# Tuning a minibinder against a DUF3903 protein

Our target is a small protein containing DUF3903, a domain of unknown function, and the sequence we use may be just one domain of it.

The target: MISNYVVECVFCEENRKARQAIVTVPATTQLLAIEKVRAECKRRFGKTVLLQTEIKEKIVFEQKESRP

The site spans several strands, an adjoining loop and one face of a helix. Our 93-residue minibinder lays its first strand along a target strand, with its second helix alongside.

The starting binder: GEEEEYEDLEDALSGIIWIDIDIVRTPNGLTLYFYFDYNGHREFIVADVSPEEAERFIDRVVNRYLRGLSRELRERYIRLIKRLLRRLLRELQ

The predicted pose of the binder on its target:
């Protein structure tokens, strides 16, 4: 089951101060979501370190419960 | 039913939504930095605001620059960004 995970993260580029981001990624598990955030940081900024991550919300794709 | 599921459908089709926020204290208040990158759209916003104006400015920025997202999703981001702002302001003490 794929969900959208809203992940708050703190990351830093090499020799730069920490930055904050809110990243929403589709994933089947929390761990995969965190790994996708890590990979996206690396793609965007090169060498980076995730200092903290926190799953803030999980949005499930089994359609909104407004099921007809 | 597209209108009632727009939040979930947009999220499913949008892939990754990146919202990058930084706050710098200045002699006159705060400088807020926003970077939004979603679905091929990129926006960079810089504003000098007082701490009292910052939360209202977040409402305006999200609603103006994330218009492609559903209202419900924009409201969720507004809450999250404001919570982050409040945390960052406390840490700047």
């Amino acid at each position: 089951m794929i969900s959208n995970y809203v992940v708050e993260c703190v990351f830093c580029e090499e020799n730069r101060k920490a930055r904050q981001a809110i990243v929403t990624v589709p994933a089947t598990t929390q761990l995969l979501a965190i790994e996708k955030v890590r990979a996206e940081c690396k793609r965007r900024f090169g060498k980076t370190v995730l200092l903290q991550t926190e799953i803030k919300e999980k949005i499930v794709f089994e359609q909104k419960e407004s099921r007809p | 039913g597209e209108e009632e599921e727009y939040e979930d459908l947009e999220d499913a089709l949008s892939g990754i939504i990146w919202i990058d926020i930084d706050i710098v204290r200045t002699p006159n208040g705060l400088t807020l930095y926003f970077y939004f990158d979603y679905n091929g759209h990129r926006e960079f916003i810089v504003a000098d605001v007082s701490p009292e104006e910052a939360e209202r400015f977040i409402d305006r920025v999200v609603n103006r620059y994330l218009r492609g997202l559903s209202r419900e999703l924009r409201e969720r981001y507004i809450r999250l960004i404001k919570r982050l702002l409040r945390r960052l302001l406390r840490e700047l003490q």

Every structure and effect here is computed, by comparing predicted complexes, and nothing is measured. We compare each mutant with the baseline, the best design so far.

## The opening loop and the strand and helix contacts

We begin with Asp8Tyr, at a binder loop position with no lasting target contact. The predicted hold is neither tighter nor looser. The tyrosine finds no partner either, so we keep the starting design.

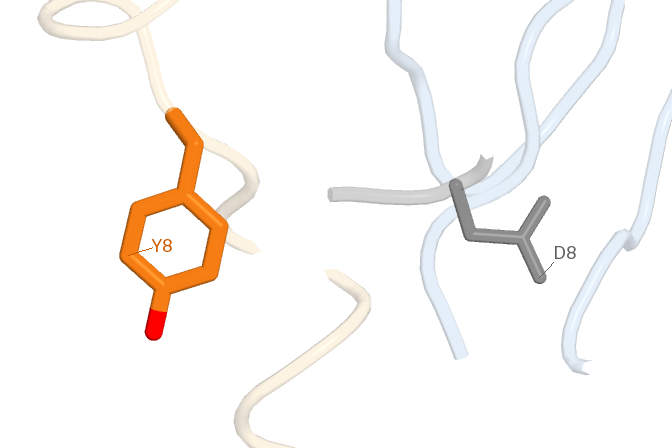
Asp8Tyr, with no target residue near enough to draw; close-ups show old side chains in gray, new ones in orange and target residues in blue. Here and below, any dashes link polar atoms that lie close in one sampled model; the text follows the consensus of the predictions, so the two can differ.

Next come Asp20Tyr, Leu73Ala and Arg83Phe. Asp20, on the first strand, forms a salt bridge with target Arg19. On the second helix, Leu73 grazes target Ile59, and Arg83 has no regular partner. The swaps leave a far weaker predicted binder, with no reliable placement. Losing the salt bridge may matter, but we cannot separate the three.

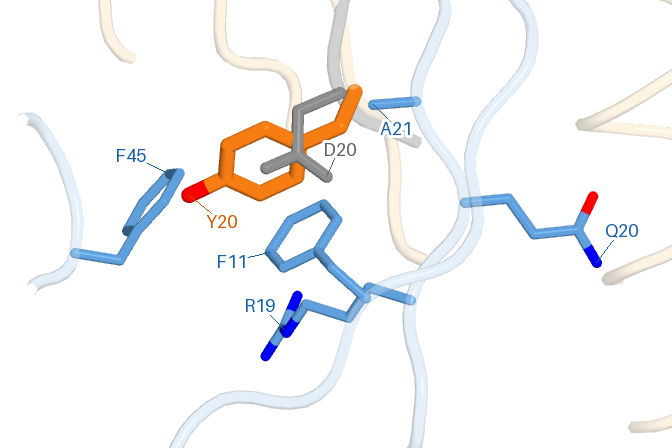
Asp20Tyr beside target Phe11, Arg19 and Phe45.

Leu84Phe changes a helix residue resting against target Gln20 and Ile22. This mutant is predicted to bind worse than the baseline. Its position is uncertain, but a rigid aromatic ring may fit poorly where leucine sat.

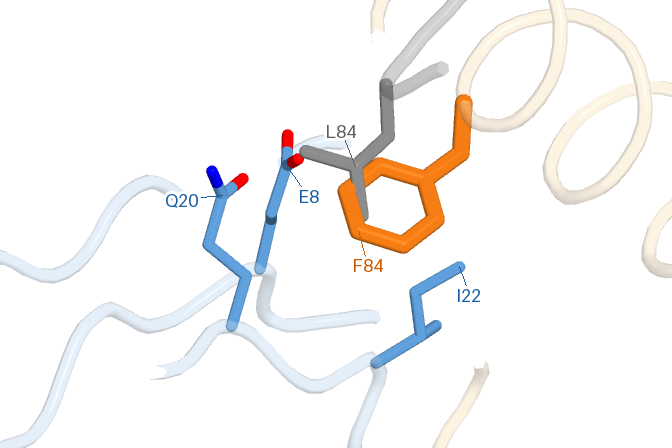
Leu84Phe with target Glu8, Gln20 and Ile22.

Glu7Gln removes a charge from a loop position clear of the target. The predictions class it as affinity-neutral. Gln7 stays clear too, although binder Leu80 now meets target Val6.

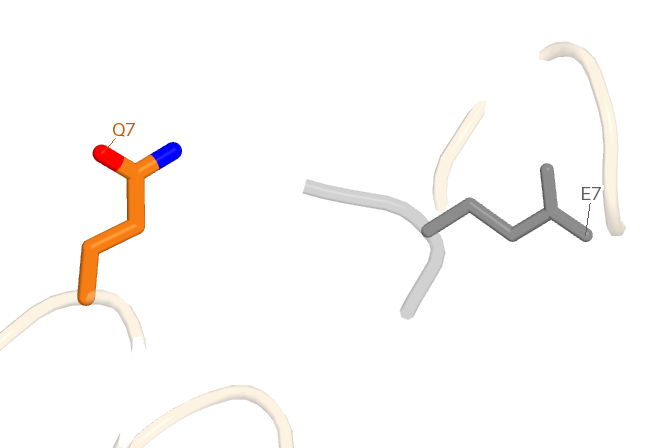
Glu7Gln, with no target residue close enough to show.

Now we combine Glu72Asn, Leu84Met and Arg87Lys on the second helix. Glu72 has no partner, Leu84 covers target Gln20 and Ile22, and Arg87 pairs with target Glu8. The modelled hold is unchanged. Asn72 brushes target Glu62, Lys87 loses the salt bridge, and Met84 keeps leucine's contacts while adding Glu8. Flexible methionine apparently fits where phenylalanine does not.

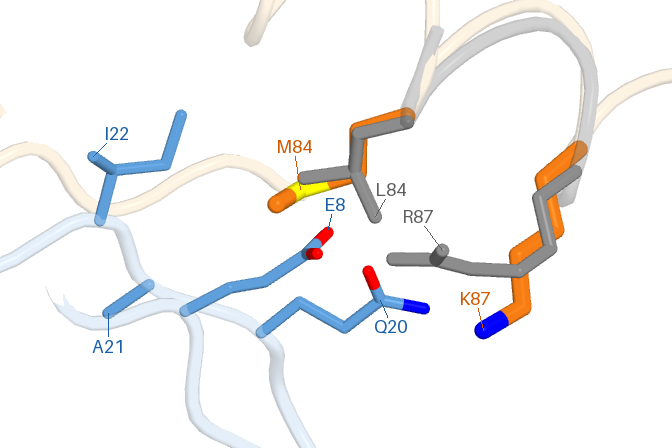
Leu84Met and Arg87Lys near target Glu8, Gln20 and Ile22.

## Along the strands and their surroundings

Take Asp11Ser, Trp18Gly and Leu88Lys. The backbone of Asp11 hydrogen-bonds to target Asn4, and Leu88 touches target Gln20. Trp18, on the first strand, nestles among target Phe11, Ala21, Val23, Glu40, Cys41, Arg44 and Phe45. The mutant is a far weaker predicted binder and cannot be placed reliably. Emptying that largely hydrophobic pocket is the likeliest cause, though the other swaps may contribute.

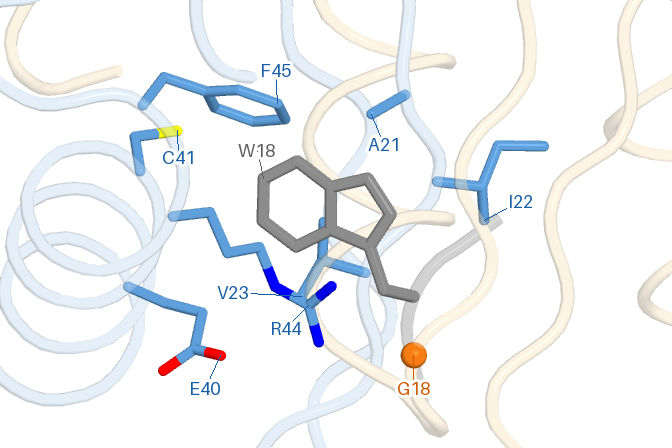
Trp18Gly, overlaid on the earlier pose, with target Val23, Cys41, Arg44 and Phe45.

The next mutant carries Ile17Arg and Arg83Glu. Ile17 meets target Thr24 through both side chain and backbone hydrogen bonding, while Arg83 is unpaired. We get predicted binding as good as the baseline's. Arg17 keeps both contacts, as backbone pairing can accommodate different side chains. Glu83 bridges to target Lys56 and Leu80 reaches target Val6, without net benefit.

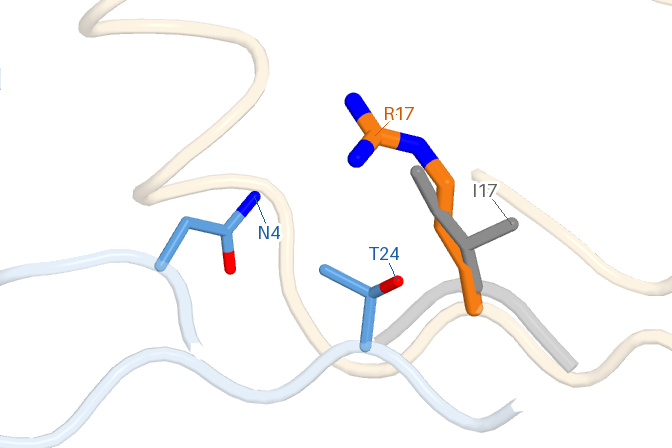
Ile17Arg beside target Asn4 and Thr24.

Consider Gly15Met with Leu88Gln. Gly15, just before the first strand, skims target Thr24 and Pro26, and Leu88 leans on target Gln20. The pair is computed to reduce affinity, and its pose is uncertain. Methionine may crowd the approach to the strand, or glutamine may suit the helix contact poorly.

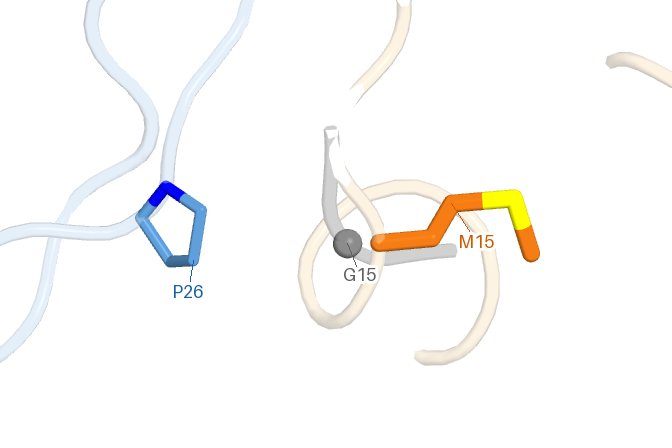
Gly15Met next to target Pro26.

Asp37Glu and Glu72Asp both preserve charge. Asp37, on the second strand, lies against target Arg44 in a salt bridge, and Glu72 is free. The predicted grip stays about the same. Glu37 keeps the bridge but not the packing, Asp72 stays free, and binder Ala12 leaves target Phe61. Either acid seems able to serve Arg44.

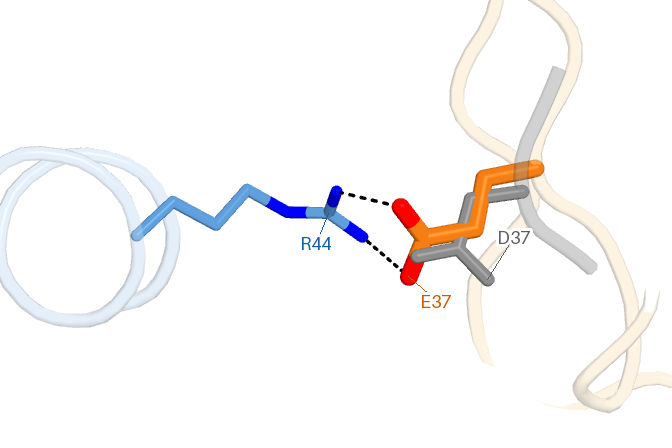
Asp37Glu with target Arg44.

Trp18Tyr and Asp20Ser alter the pocket residue and the partner of target Arg19. They leave a weaker predicted binder, without a trustworthy pose. Tyrosine may underfill the pocket, and serine cannot form a salt bridge. Either could be responsible.

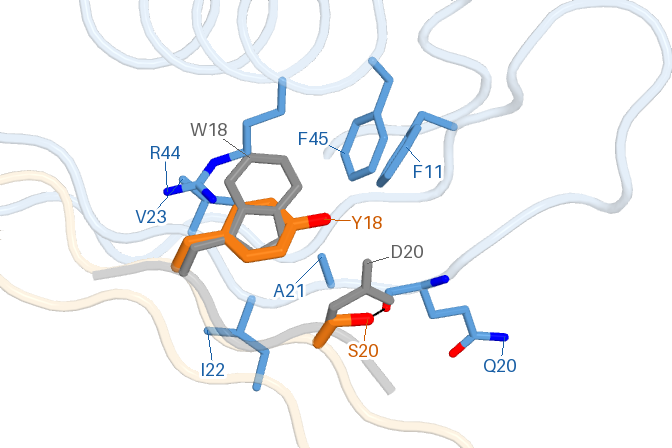
Trp18Tyr and Asp20Ser among target Phe11, Ala21, Val23, Arg44 and Phe45.

## The helices and the strand edge

Here is Arg87Lys alone, at the salt bridge to target Glu8. It is predicted to bind as well as the baseline. This time lysine keeps the bridge, and Leu80 touches target Glu57. Since the earlier Lys87 mutant fared similarly without it, the bridge looks dispensable.

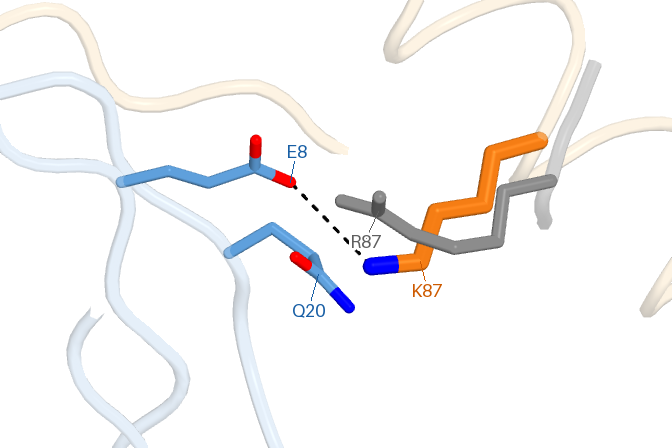
Arg87Lys near target Glu8 and Gln20.

Val61Gln sits on the binder's first helix, out of contact with the target. It comes out affinity-neutral in the model. Gln61 touches no target residue. Binder Tyr35 gains a hydrogen bond to target Arg44, while Ala12 and Leu88 lose their contacts.

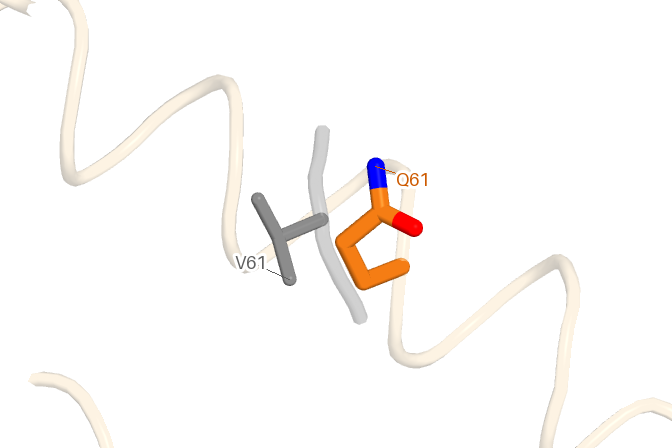
Val61Gln, with no target residue within drawing range.

We pair Ile17Leu, opposite target Thr24, with Glu72Arg at the unengaged helix position. The computed hold is no tighter or looser. Leu17 keeps the backbone bond but loses side-chain contact, Arg72 finds no partner, and Leu88 leaves target Gln20. Neither lost contact appears essential.

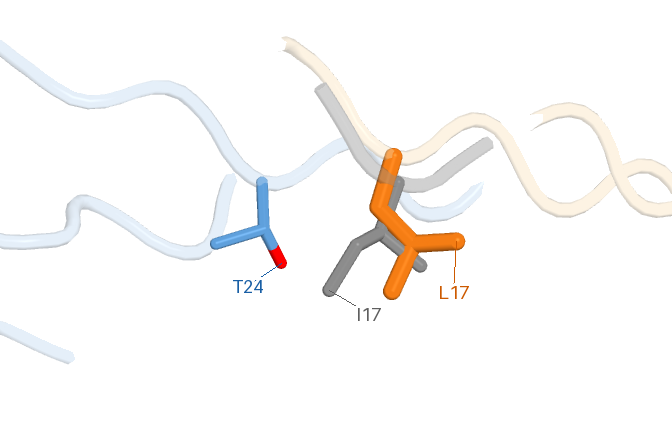
Ile17Leu opposite target Thr24.

Next are Ile16His, Arg76Lys and Arg79His. Ile16 begins the first strand against target Val25 and Glu40. On the helix, Arg76 forms a salt bridge with target Glu57, which Arg79 only brushes. The result is a weaker predicted binder of uncertain placement. Polar histidine may suit Val25 poorly, though both arginine swaps could also matter.

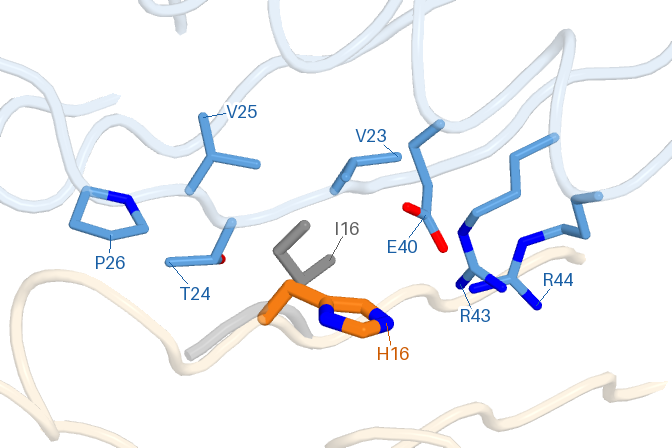
Ile16His with target Val25, Glu40 and Arg44.

Glu72Leu makes that unengaged helix position hydrophobic. Predicted binding matches the baseline, still our starting design. Leu72 makes no lasting contact, and Leu80 again reaches target Val6. Position 72 seems indifferent to side-chain chemistry.

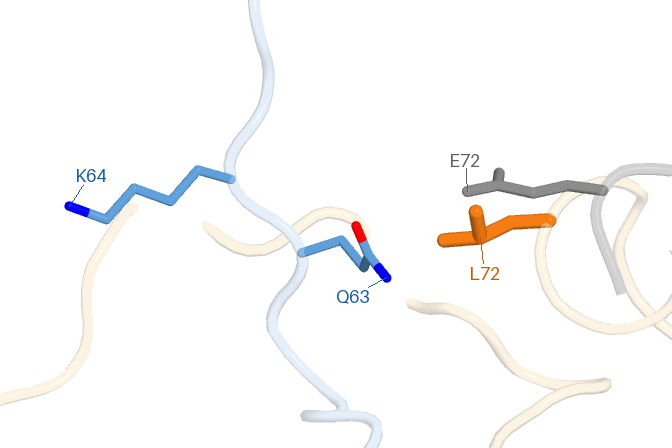
Glu72Leu near target Gln63 and Lys64.

## The first strand and the loop before it

Now we try Ala12Gln and Asp20Glu. Ala12, in the loop, touches target Phe61, and Asp20 pairs with target Arg19. The pair is predicted to enhance affinity greatly and becomes the baseline. Gln12 has no settled contact, Glu20 keeps the bridge, and Leu80 meets target Val6, as it does in several neutral mutants. Glutamate's extra reach may improve the pairing, but the contacts don't explain so large a gain, and neither swap is tested alone.

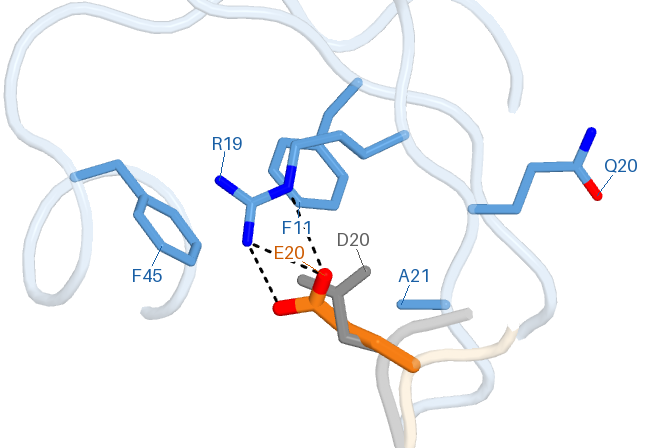
Asp20Glu beside target Phe11, Arg19 and Phe45.

To that we add Ile17Leu, Phe34Met and Glu91Arg. Ile17 lies against target Thr24, while Phe34 on the second strand and Glu91 on the second helix have no target partners. The predicted hold is tighter, and all three carry forward. Leu17 retains only its backbone bond, and Met34 and Arg91 remain unengaged. Binder Gln12 now reaches target Phe61 and binder Leu13 meets target Asn4 and Thr24, while Tyr77 leaves target Ile22. The loop may be better seated, though no single swap can take the credit.

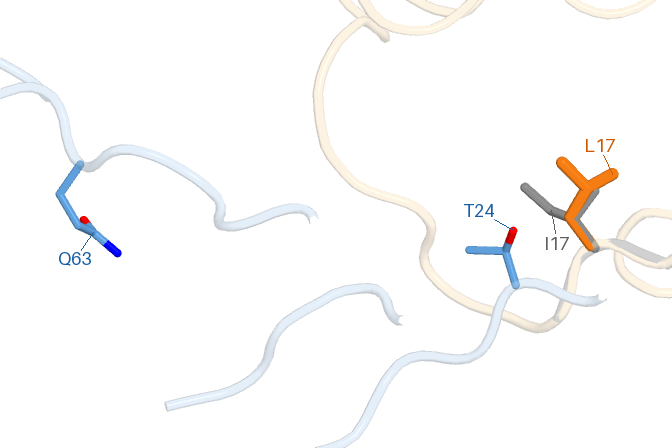
Ile17Leu with target Thr24 and Gln63.

Leu13Pro changes the loop residue now lying against target Asn4 and Thr24. It leaves a stronger predicted binder, and we keep it. Pro13 preserves both contacts and adds a backbone hydrogen bond to Asn4, which Gln12 now also hydrogen-bonds. Proline restricts the backbone, so it may hold the loop in a shape suited to Asn4.

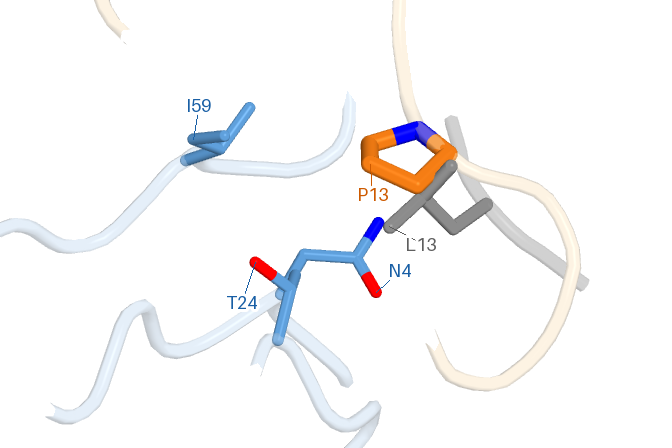
Leu13Pro with target Asn4, Thr24 and Ile59.

## The whole interface

That last mutant is our best design, predicted to bind far better than the start, with a confidently modelled interface. It carries Ala12Gln, Leu13Pro, Ile17Leu, Asp20Glu, Phe34Met and Glu91Arg.

Its sequence: GEEEEYEDLEDQPSGILWIEIDIVRTPNGLTLYMYFDYNGHREFIVADVSPEEAERFIDRVVNRYLRGLSRELRERYIRLIKRLLRRLLRRLQ

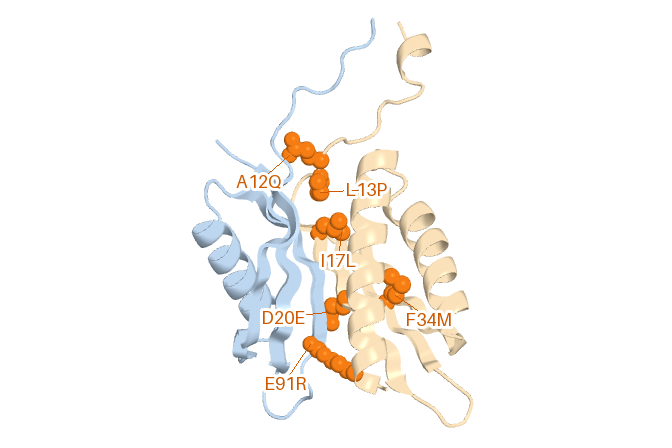
The final complex, with the target pale blue, the binder pale orange and side chains that differ from the start as orange spheres.

So what does this target want? The predictions favor a binder strand whose residues 17 and 19 pair through the backbone with target Thr24 and Ile22. That strand presents hydrophobic Ile16 to target Val25, a large Trp18 to the pocket between strand and helix, and an acid at 20 to target Arg19, glutamate in the best design. Another acid, at 37, serves target Arg44.

In the loop, they favor Pro13 beside target Asn4, with Gln12 reaching Asn4 and the stretch from Ile59 to Phe61. On the helix, the best design keeps Arg76 for target Glu57, Tyr77 for target Thr24, Leu80 against target Val6, and a non-aromatic hydrophobic residue at 84 over target Ile22.

The clearest thing to avoid is phenylalanine at 84. Shrinking Trp18, removing the acid at 20, enlarging Gly15 and making Ile16 polar also look risky, though each appears only alongside other swaps. The substitutions tried at binder positions 7, 8, 61 and 72 offer no predicted gain.